# Side-chain replacements in a minibinder against NuoB

Target, NADH-quinone oxidoreductase subunit NuoB: MFKIINNIIRKKLSPDLKTQTGEFENLGLELKEHISRVFGRSLAIRELDSGSDNSVEIEINNLTTPHYDIGRFGVSFVASPRHADVILITGAVTLNMQNAVLKTYDAMPRPSWVIAVGDDACNGGLLSESYAVLGGADKILPVTFKIPGDPPTPLEIMRGLVAFMKNIRQQKA

Starting binder, 75 residues: MSEVERFVREFFRELLEAAKKDDFREYFYYAAEFYRFWHYYFKKRGDYESLREFNRAYLRELGRFKRAYEEWKRQ

Predicted structure:
């Protein structure tokens, strides 16, 4: 049964490959131009994982695989906030995570930005009845941009990054 | 090994066999779509235990698939 389902998935997804690849490539080239104009180097992103099921983290991981390979467009994921331009926060903020999140943000050089990725990070998700959930990331961080989805696809995250870069490029800070 | 873990491993085994015979890079697209489909499946059913196992297994097998790609490139 599972082998049959996997074969069906593989066959059904092949017709979309070329369309998705073309759009992703065009967005990537646009992203590369914006990053070059704003930074003159790669955009350094620190991923801050706070999602309950890691689904957003997995889709960000998919962006780094050879098919998508977002690094070729000037995006670098860094382990230290001291080297990061942007935090990507991936889940709802809990009481237990609040101090760690704030310490990470405070360690960043300036200028710095915060992008909320995924519905939980954007609005706190459907667990609002949970005492331990504070809500979306904008409750404790100055969120600059939101990329909704549960989780967003690699293409949707790419669109969001392009839109984010357009916004900061247009702001004559 | 759980049934979910075996399922993910079998998918990536079949994917690797196909990827080696074709444009290997395209098969990272199919891995991503496999994740999207089965993530939605478990989440819609409220099966969060299977979803947690699926996410863990997917990350492990994707890592192995990436390393297989790097080896394949060097041939």
């Amino acid at each position: 049964m599972f082998k049959i389902i996997n074969n069906i998935i593989r066959k059904k997804l092949s017709p979309d490959l070329k369309t998705q690849t073309g759009e992703f490539e065009n967005l990537g080239l646009e992203l590369k131009e914006h990053i070059s104009r704003v930074f003159g180097r790669s955009l350094a992103i620190r991923e801050l994982d706070s999602g309950s099921d890691n689904s957003v983290e997995i889709e960000i991981n998919n962006l780094t695989t050879p098919h998508y390979d977002i690094g070729r467009f000037g995006v670098s994921f860094v382990a230290s906030p001291r080297h990061a331009d942007v935090i990507l926060i991936t889940g709802a903020v809990t009481l237990n995570m609040q101090n760690a999140v704030l310490k990470t943000y405070d360690a960043m050089p300036r200028p710095s930005w915060v992008i909320a990725v995924g519905d939980d990070a954007c609005n706190g998700g459907l667990l609002s009845e949970s005492y331990a959930v504070l809500g979306g990331a904008d409750k404790i961080l100055p969120v600059t941009f939101k990329i909704p989805g549960d989780p967003p696809t690699p293409l949707e995250i790419m669109r969001g990054l392009v839109a984010f870069m357009k916004n900061i490029r247009q702001q004559k800070a | 090994m759980s049934e979910v873990e075996r399922f993910v491993r079998e998918f990536f085994r079949e994917l690797l066999e196909a990827a080696k015979k074709d444009d290997f890079r395209e098969y990272f697209y199919y891995a991503a779509e496999f994740y999207r489909f089965w993530h939605y499946y478990f989440k819609k059913r409220g099966d969060y235990e299977s979803l947690r196992e699926f996410n863990r297994a997917y990350l492990r097998e994707l890592g192995r698939f990436k390393r297989a790609y790097e080896e394949w490139k060097r041939q």

The site comprised the target's N-terminal helical region, a helix running through S55, I58, E59 and N62, the following T65–Y68 loop, and loops carrying D53, D150 and P151. The starting binder met it with three helices, chiefly the second and third. All structures and effects on binding described here were computed, and none was tested experimentally. Each variant was built on the running best and compared with it, and replacements always refer to binder positions.

## The edges of the site

The first variant, R to M at position 25 and L to Y at position 51, sharply reduced predicted binding. On helix 2, M25 lay against target P66 as the arginine had. On helix 3, Y51 turned a glancing contact with target D53 into a hydrogen bond, while binder Y30 lost its bond to target S14. These changes did not explain so large a drop, and the starting design stayed.

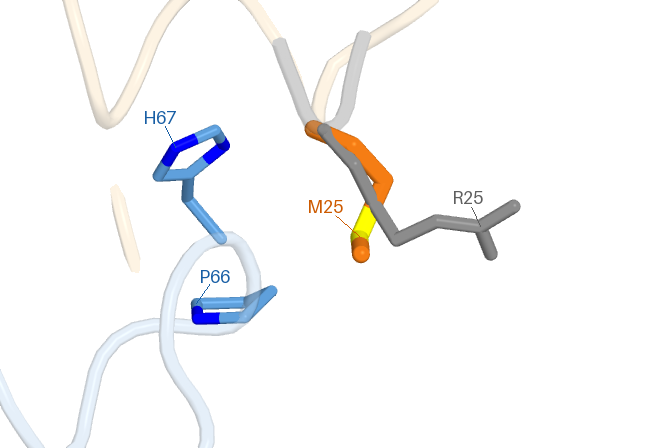
R to M at position 25 beside target P66 and H67, with the old side chain gray, the new one orange and target residues blue. Throughout, dashed lines are the polar contacts of just the one model drawn; the description keeps to bonds found in a majority of the models.

With F to Y at position 11 and E to D at position 26, predicted affinity rose. The ring at 11, on helix 1, moved from target N6 to I5, and the shorter acid at 26 stayed against target L17. The binder shifted, and its Y30 traded the bond to target S14 for one to the K12 backbone. That reseating may have helped, though neither replacement could be credited alone. Both were carried forward.

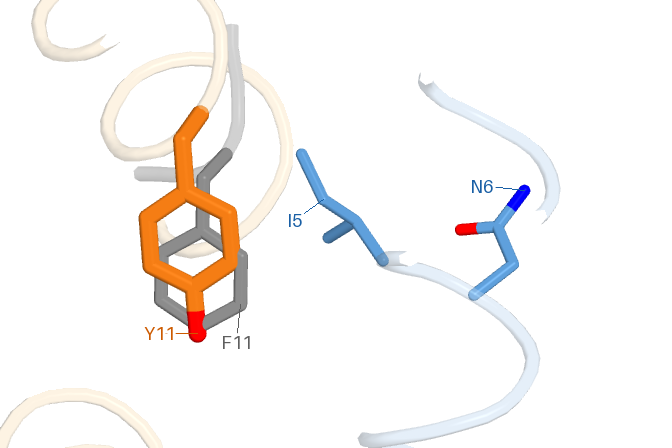
F to Y at position 11, with target I5 and N6.

Y to H at position 29 and N to F at position 55 made the modelled interaction much weaker. On helix 2, Y29 had spanned target L17, Q20 and H67. The smaller histidine bonded to target Y68 but missed Q20. On helix 3, F55 still touched target N54 and I58 but could not make the asparagine's hydrogen bond to N54. Either loss could have mattered in the shifted pose.

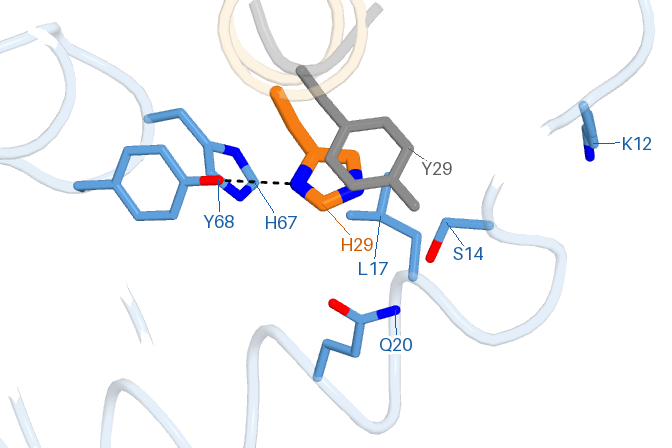
Y to H at position 29, with target L17, Q20, H67 and Y68 among its neighbors.

Replacing K with R at both positions 44 and 73 left predicted binding about the same. Neither position held a steady target contact before or after, and the charges were preserved. The binder moved, altering contacts along helix 1, but the running best stood.

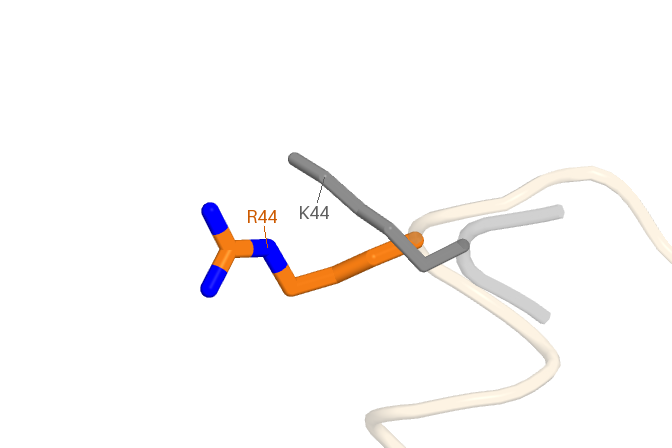
K to R at position 44, with no target residue near enough to draw.

Computed binding went down with F to L at position 7 and E to K at position 14. These helix 1 residues had rested against target M1 and F2, respectively. In the new pose, L7 only grazed target I9 and K14 had no steady partner. A looser hold on the target's hydrophobic N-terminus was a plausible cause.

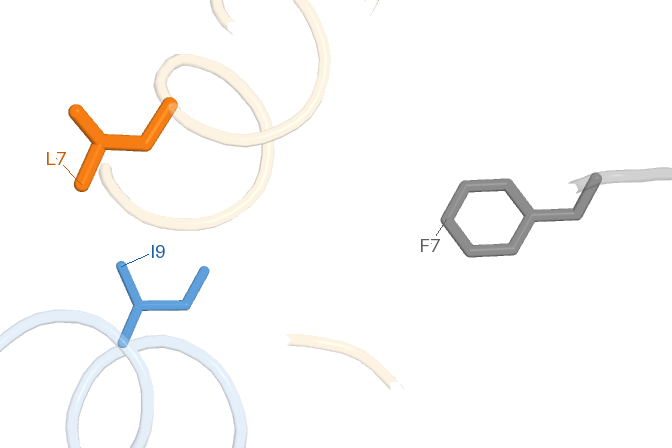
F to L at position 7 near target I9, with the old binder overlaid on the new pose.

## The central helix and adjoining loop

For Y to K at position 29 with L to F at position 59, the predicted effect was strongly negative. Y29 had covered target L17, Q20 and H67, and L59 on helix 3 had met target I58 and N61. The variant could not be placed reliably, so its contacts were unknown. A flexible, charged chain may have substituted poorly for the ring, or the phenylalanine may have been too bulky.

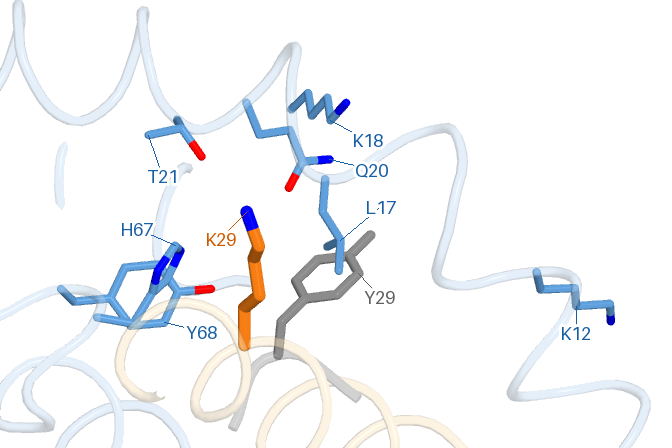
Y to K at position 29, with target residues including L17, Q20 and H67.

Predicted binding improved with Y to W at position 35 and F to E at position 37, both on helix 2. The larger ring kept the contacts with target I58 and E59 and extended to S55 and P151. F37 had lacked a steady partner, whereas E37 formed a salt bridge with target K11. Binder R36 and K43 also gained bridges to target E59 and D53, respectively. Broader coverage and matched charges probably both contributed, and this variant became the running best.

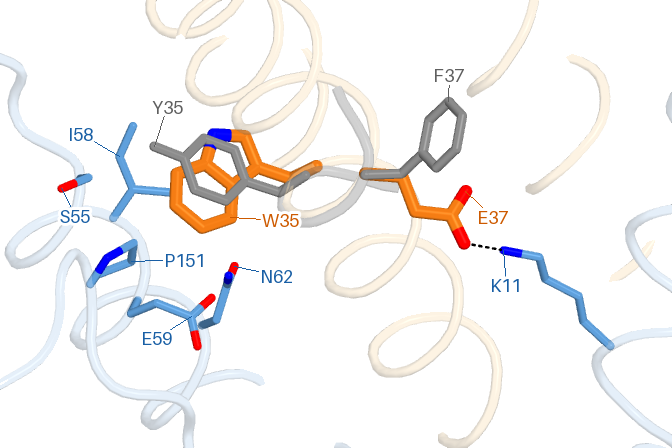
Y to W at position 35 and F to E at position 37, with target K11, S55, I58, E59, N62 and P151.

R to K at position 25 and Y to V at position 69 caused a steep fall in predicted affinity. The original residues had flanked target P66 from helices 2 and 3, and neither shorter side chain kept that contact. Proline rings pair well with aromatic faces, so losing the tyrosine may have been costly, although its share was not isolated.

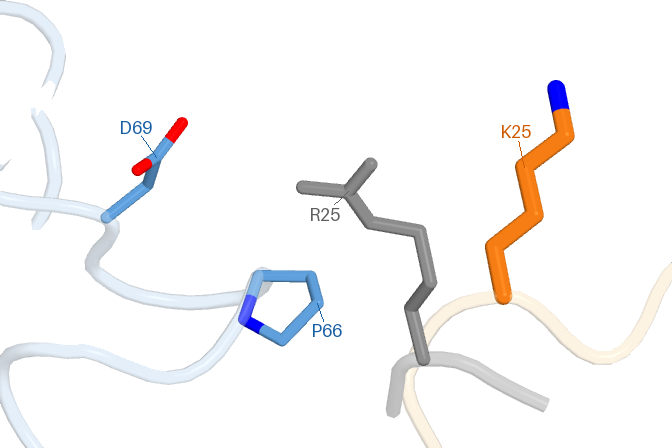
R to K at position 25, with target P66 and D69.

Computed binding barely moved with A to V at position 18 and D to I at position 26. Position 18, on helix 1, still had no steady partner, and I26 met target L17 as the aspartate had. A hydrophobic side chain brought no evident advantage there, and neither replacement was kept.

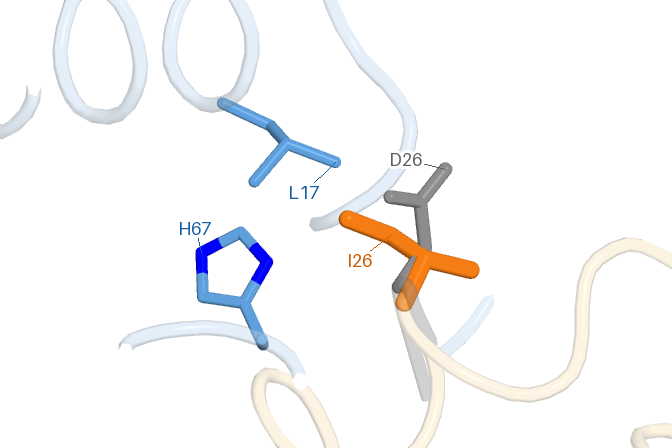
D to I at position 26, with target L17 and H67.

The modelled interaction became far weaker with A to R at position 32 and W back to Y at position 35. A32 had sat against target N62. The arginine also reached target Y68, T153 and P154 and formed a salt bridge with E59, but binder R36 lost its own bridge to that residue. Y35 no longer reached target P151. The long arginine may have crowded the center and merely displaced an existing charge pair.

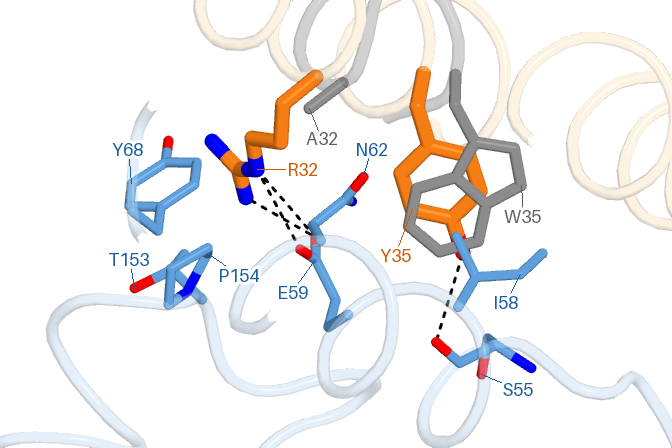
A to R at position 32 and W to Y at position 35, with target residues including S55, I58, E59 and N62.

E to K at position 14 and K to R at position 66 had essentially no predicted effect. E14 had only brushed the target's N-terminus, while K14 bonded to target N6. On helix 3, R66 extended the lysine's hydrogen bonding from target N61 to T64 and touched T65. Such peripheral bonds may do little more than replace bonds to water. The running best remained.

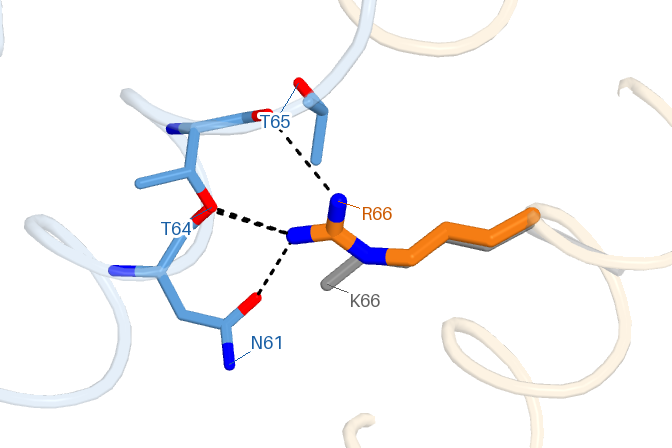
K to R at position 66, with target N61, T64 and T65.

Predicted affinity fell with Y to L at position 29 and L to P at position 62. L29 touched target H67 and Y68 but gave up L17 and Q20. P62 lost the leucine's contact with target T65, and binder Y58 lost its bond to target N62. Proline lacks the backbone NH that a helix uses, so it may also have disturbed helix 3.

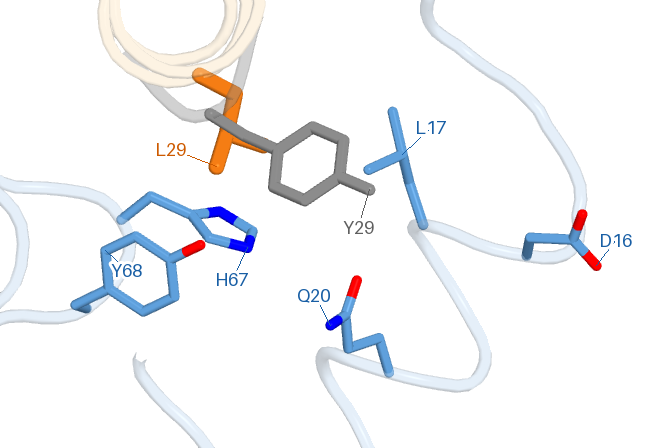
Y to L at position 29, with target D16, L17, Q20, H67 and Y68.

## Contacts along both target helices

A to M at position 18 and Y to F at position 58 reduced predicted binding. M18 reached target I8, where alanine had made no steady contact. On helix 3, F58 stayed against target I58 but lost N62, having no hydroxyl to bond with it. Binder K43 also lost its bridge to target D53. These polar losses appeared to outweigh the added hydrophobic contact.

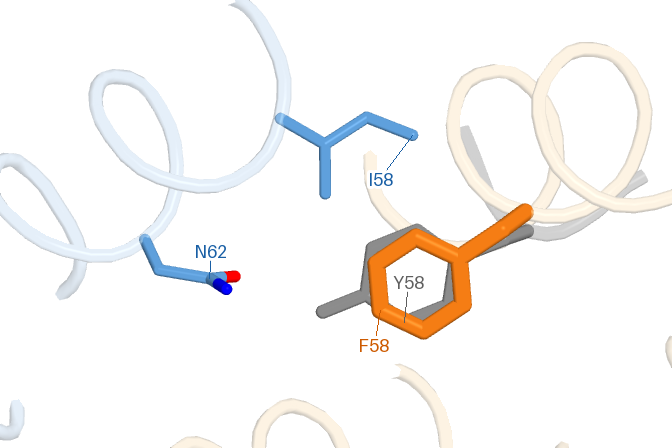
Y to F at position 58, with target I58 and N62.

Computed binding dropped heavily with Y to L at position 27 and Y to G at position 58. L27, on helix 2, lost the tyrosine's contact with target I8. G58 abandoned both target I58 and N62, and the binder shifted. Glycine probably left a gap at the interface, and it also tends to destabilize helices.

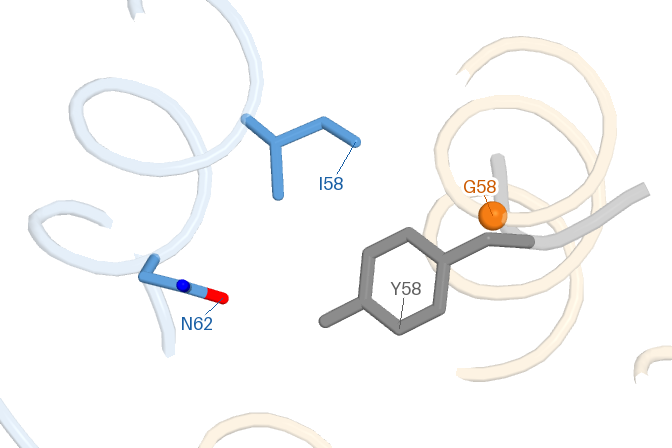
Y to G at position 58, with target I58 and N62.

With D to Q at position 22 and Y to Q at position 27, predicted binding was roughly unchanged. The loop residue D22 had formed a salt bridge with target K12, and Y27 had touched target I8. Neither glutamine kept a steady contact, and the pose shifted. Both interactions thus seemed dispensable, which pointed to position 58 as the main cause of the preceding drop. The running best was retained.

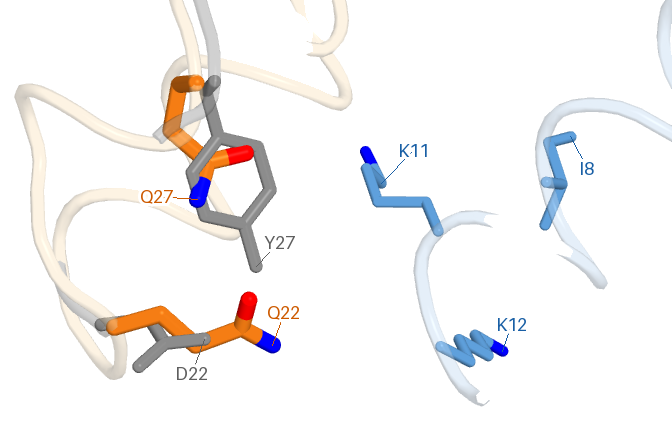
D to Q at position 22 and Y to Q at position 27, with target I8, K11 and K12.

Y to D at position 29 and L to P at position 51 weakened the modelled interaction greatly. D29 bonded to target T65 and the H67 backbone but left L17 and Q20, while P51 only skimmed target D53, like the leucine before it. The binder moved, and its F28 and W35 lost target P66 and P151, respectively. Loss of the ring and a proline in helix 3 were both plausible causes.

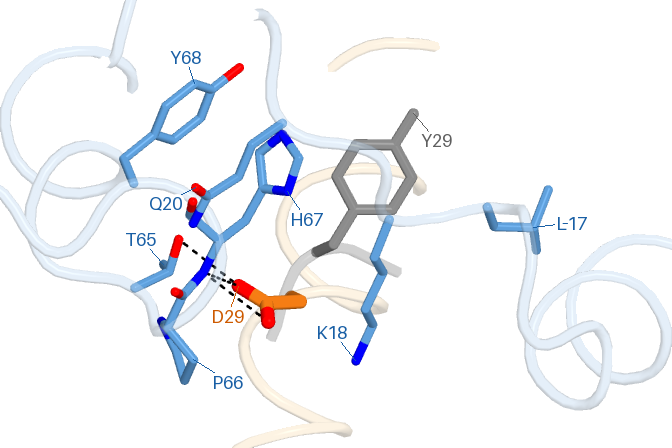
Y to D at position 29, with target residues including L17, Q20, T65, P66 and H67.

F to I at position 28 and H to Y at position 39, both on helix 2, had a large negative predicted effect. I28 kept the contacts with target T65 and P66, and Y39 added target P151 to S55. However, binder K43 lost its bridge to target D53, and binder Y58 sat less closely against target N62. The new shapes may have disturbed their neighbors, but the contacts only partly explained the result.

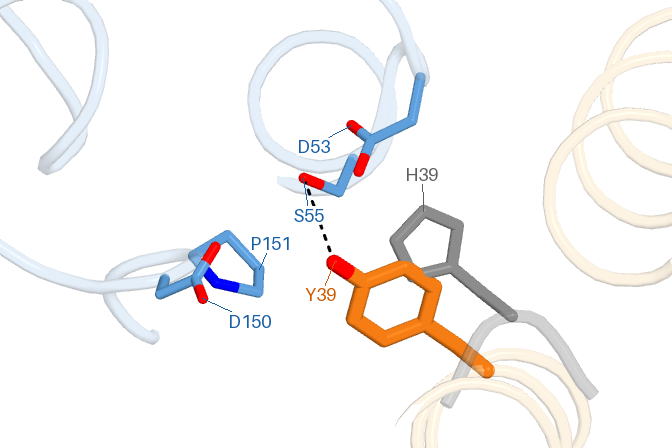
H to Y at position 39, with target D53, S55, D150 and P151.

## The interface as a whole

The best design carried F to Y at position 11, E to D at position 26, Y to W at position 35 and F to E at position 37. Its predicted binding was far stronger than the starting binder's, and its interface was modelled with confidence.

Final binder: MSEVERFVREYFRELLEAAKKDDFRDYFYYAAEFWREWHYYFKKRGDYESLREFNRAYLRELGRFKRAYEEWKRQ

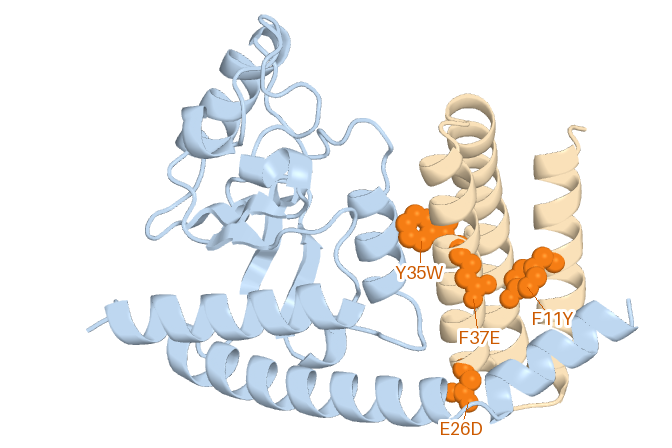
The final complex, with the target pale blue, the binder pale orange and side chains that differ from the start as orange spheres.

Because replacements came in pairs, preferences at single positions remained inferences. The predictions favored an aromatic core on the binder: Y29 spanning target L17, Q20 and H67, W35 covering target I58 through to P151, and Y58 lying against target I58 with its hydroxyl bonded to N62. They also favored binder R25, F28 and Y69 around target P66, a small residue at 32, and histidine at 39. Complementary charges surrounded this core, with binder E37 facing target K11, R36 facing E59, and K43 facing D53 and D150.

Binder positions 22, 26, 27, 44, 66 and 73 tolerated replacement with little predicted effect. The predictions argued against giving up the tyrosine at 29 or 58, shortening the side chains around target P66, putting a bulky residue at 32, or introducing proline or glycine into helix 3. Added hydrogen bonds did not by themselves raise predicted affinity.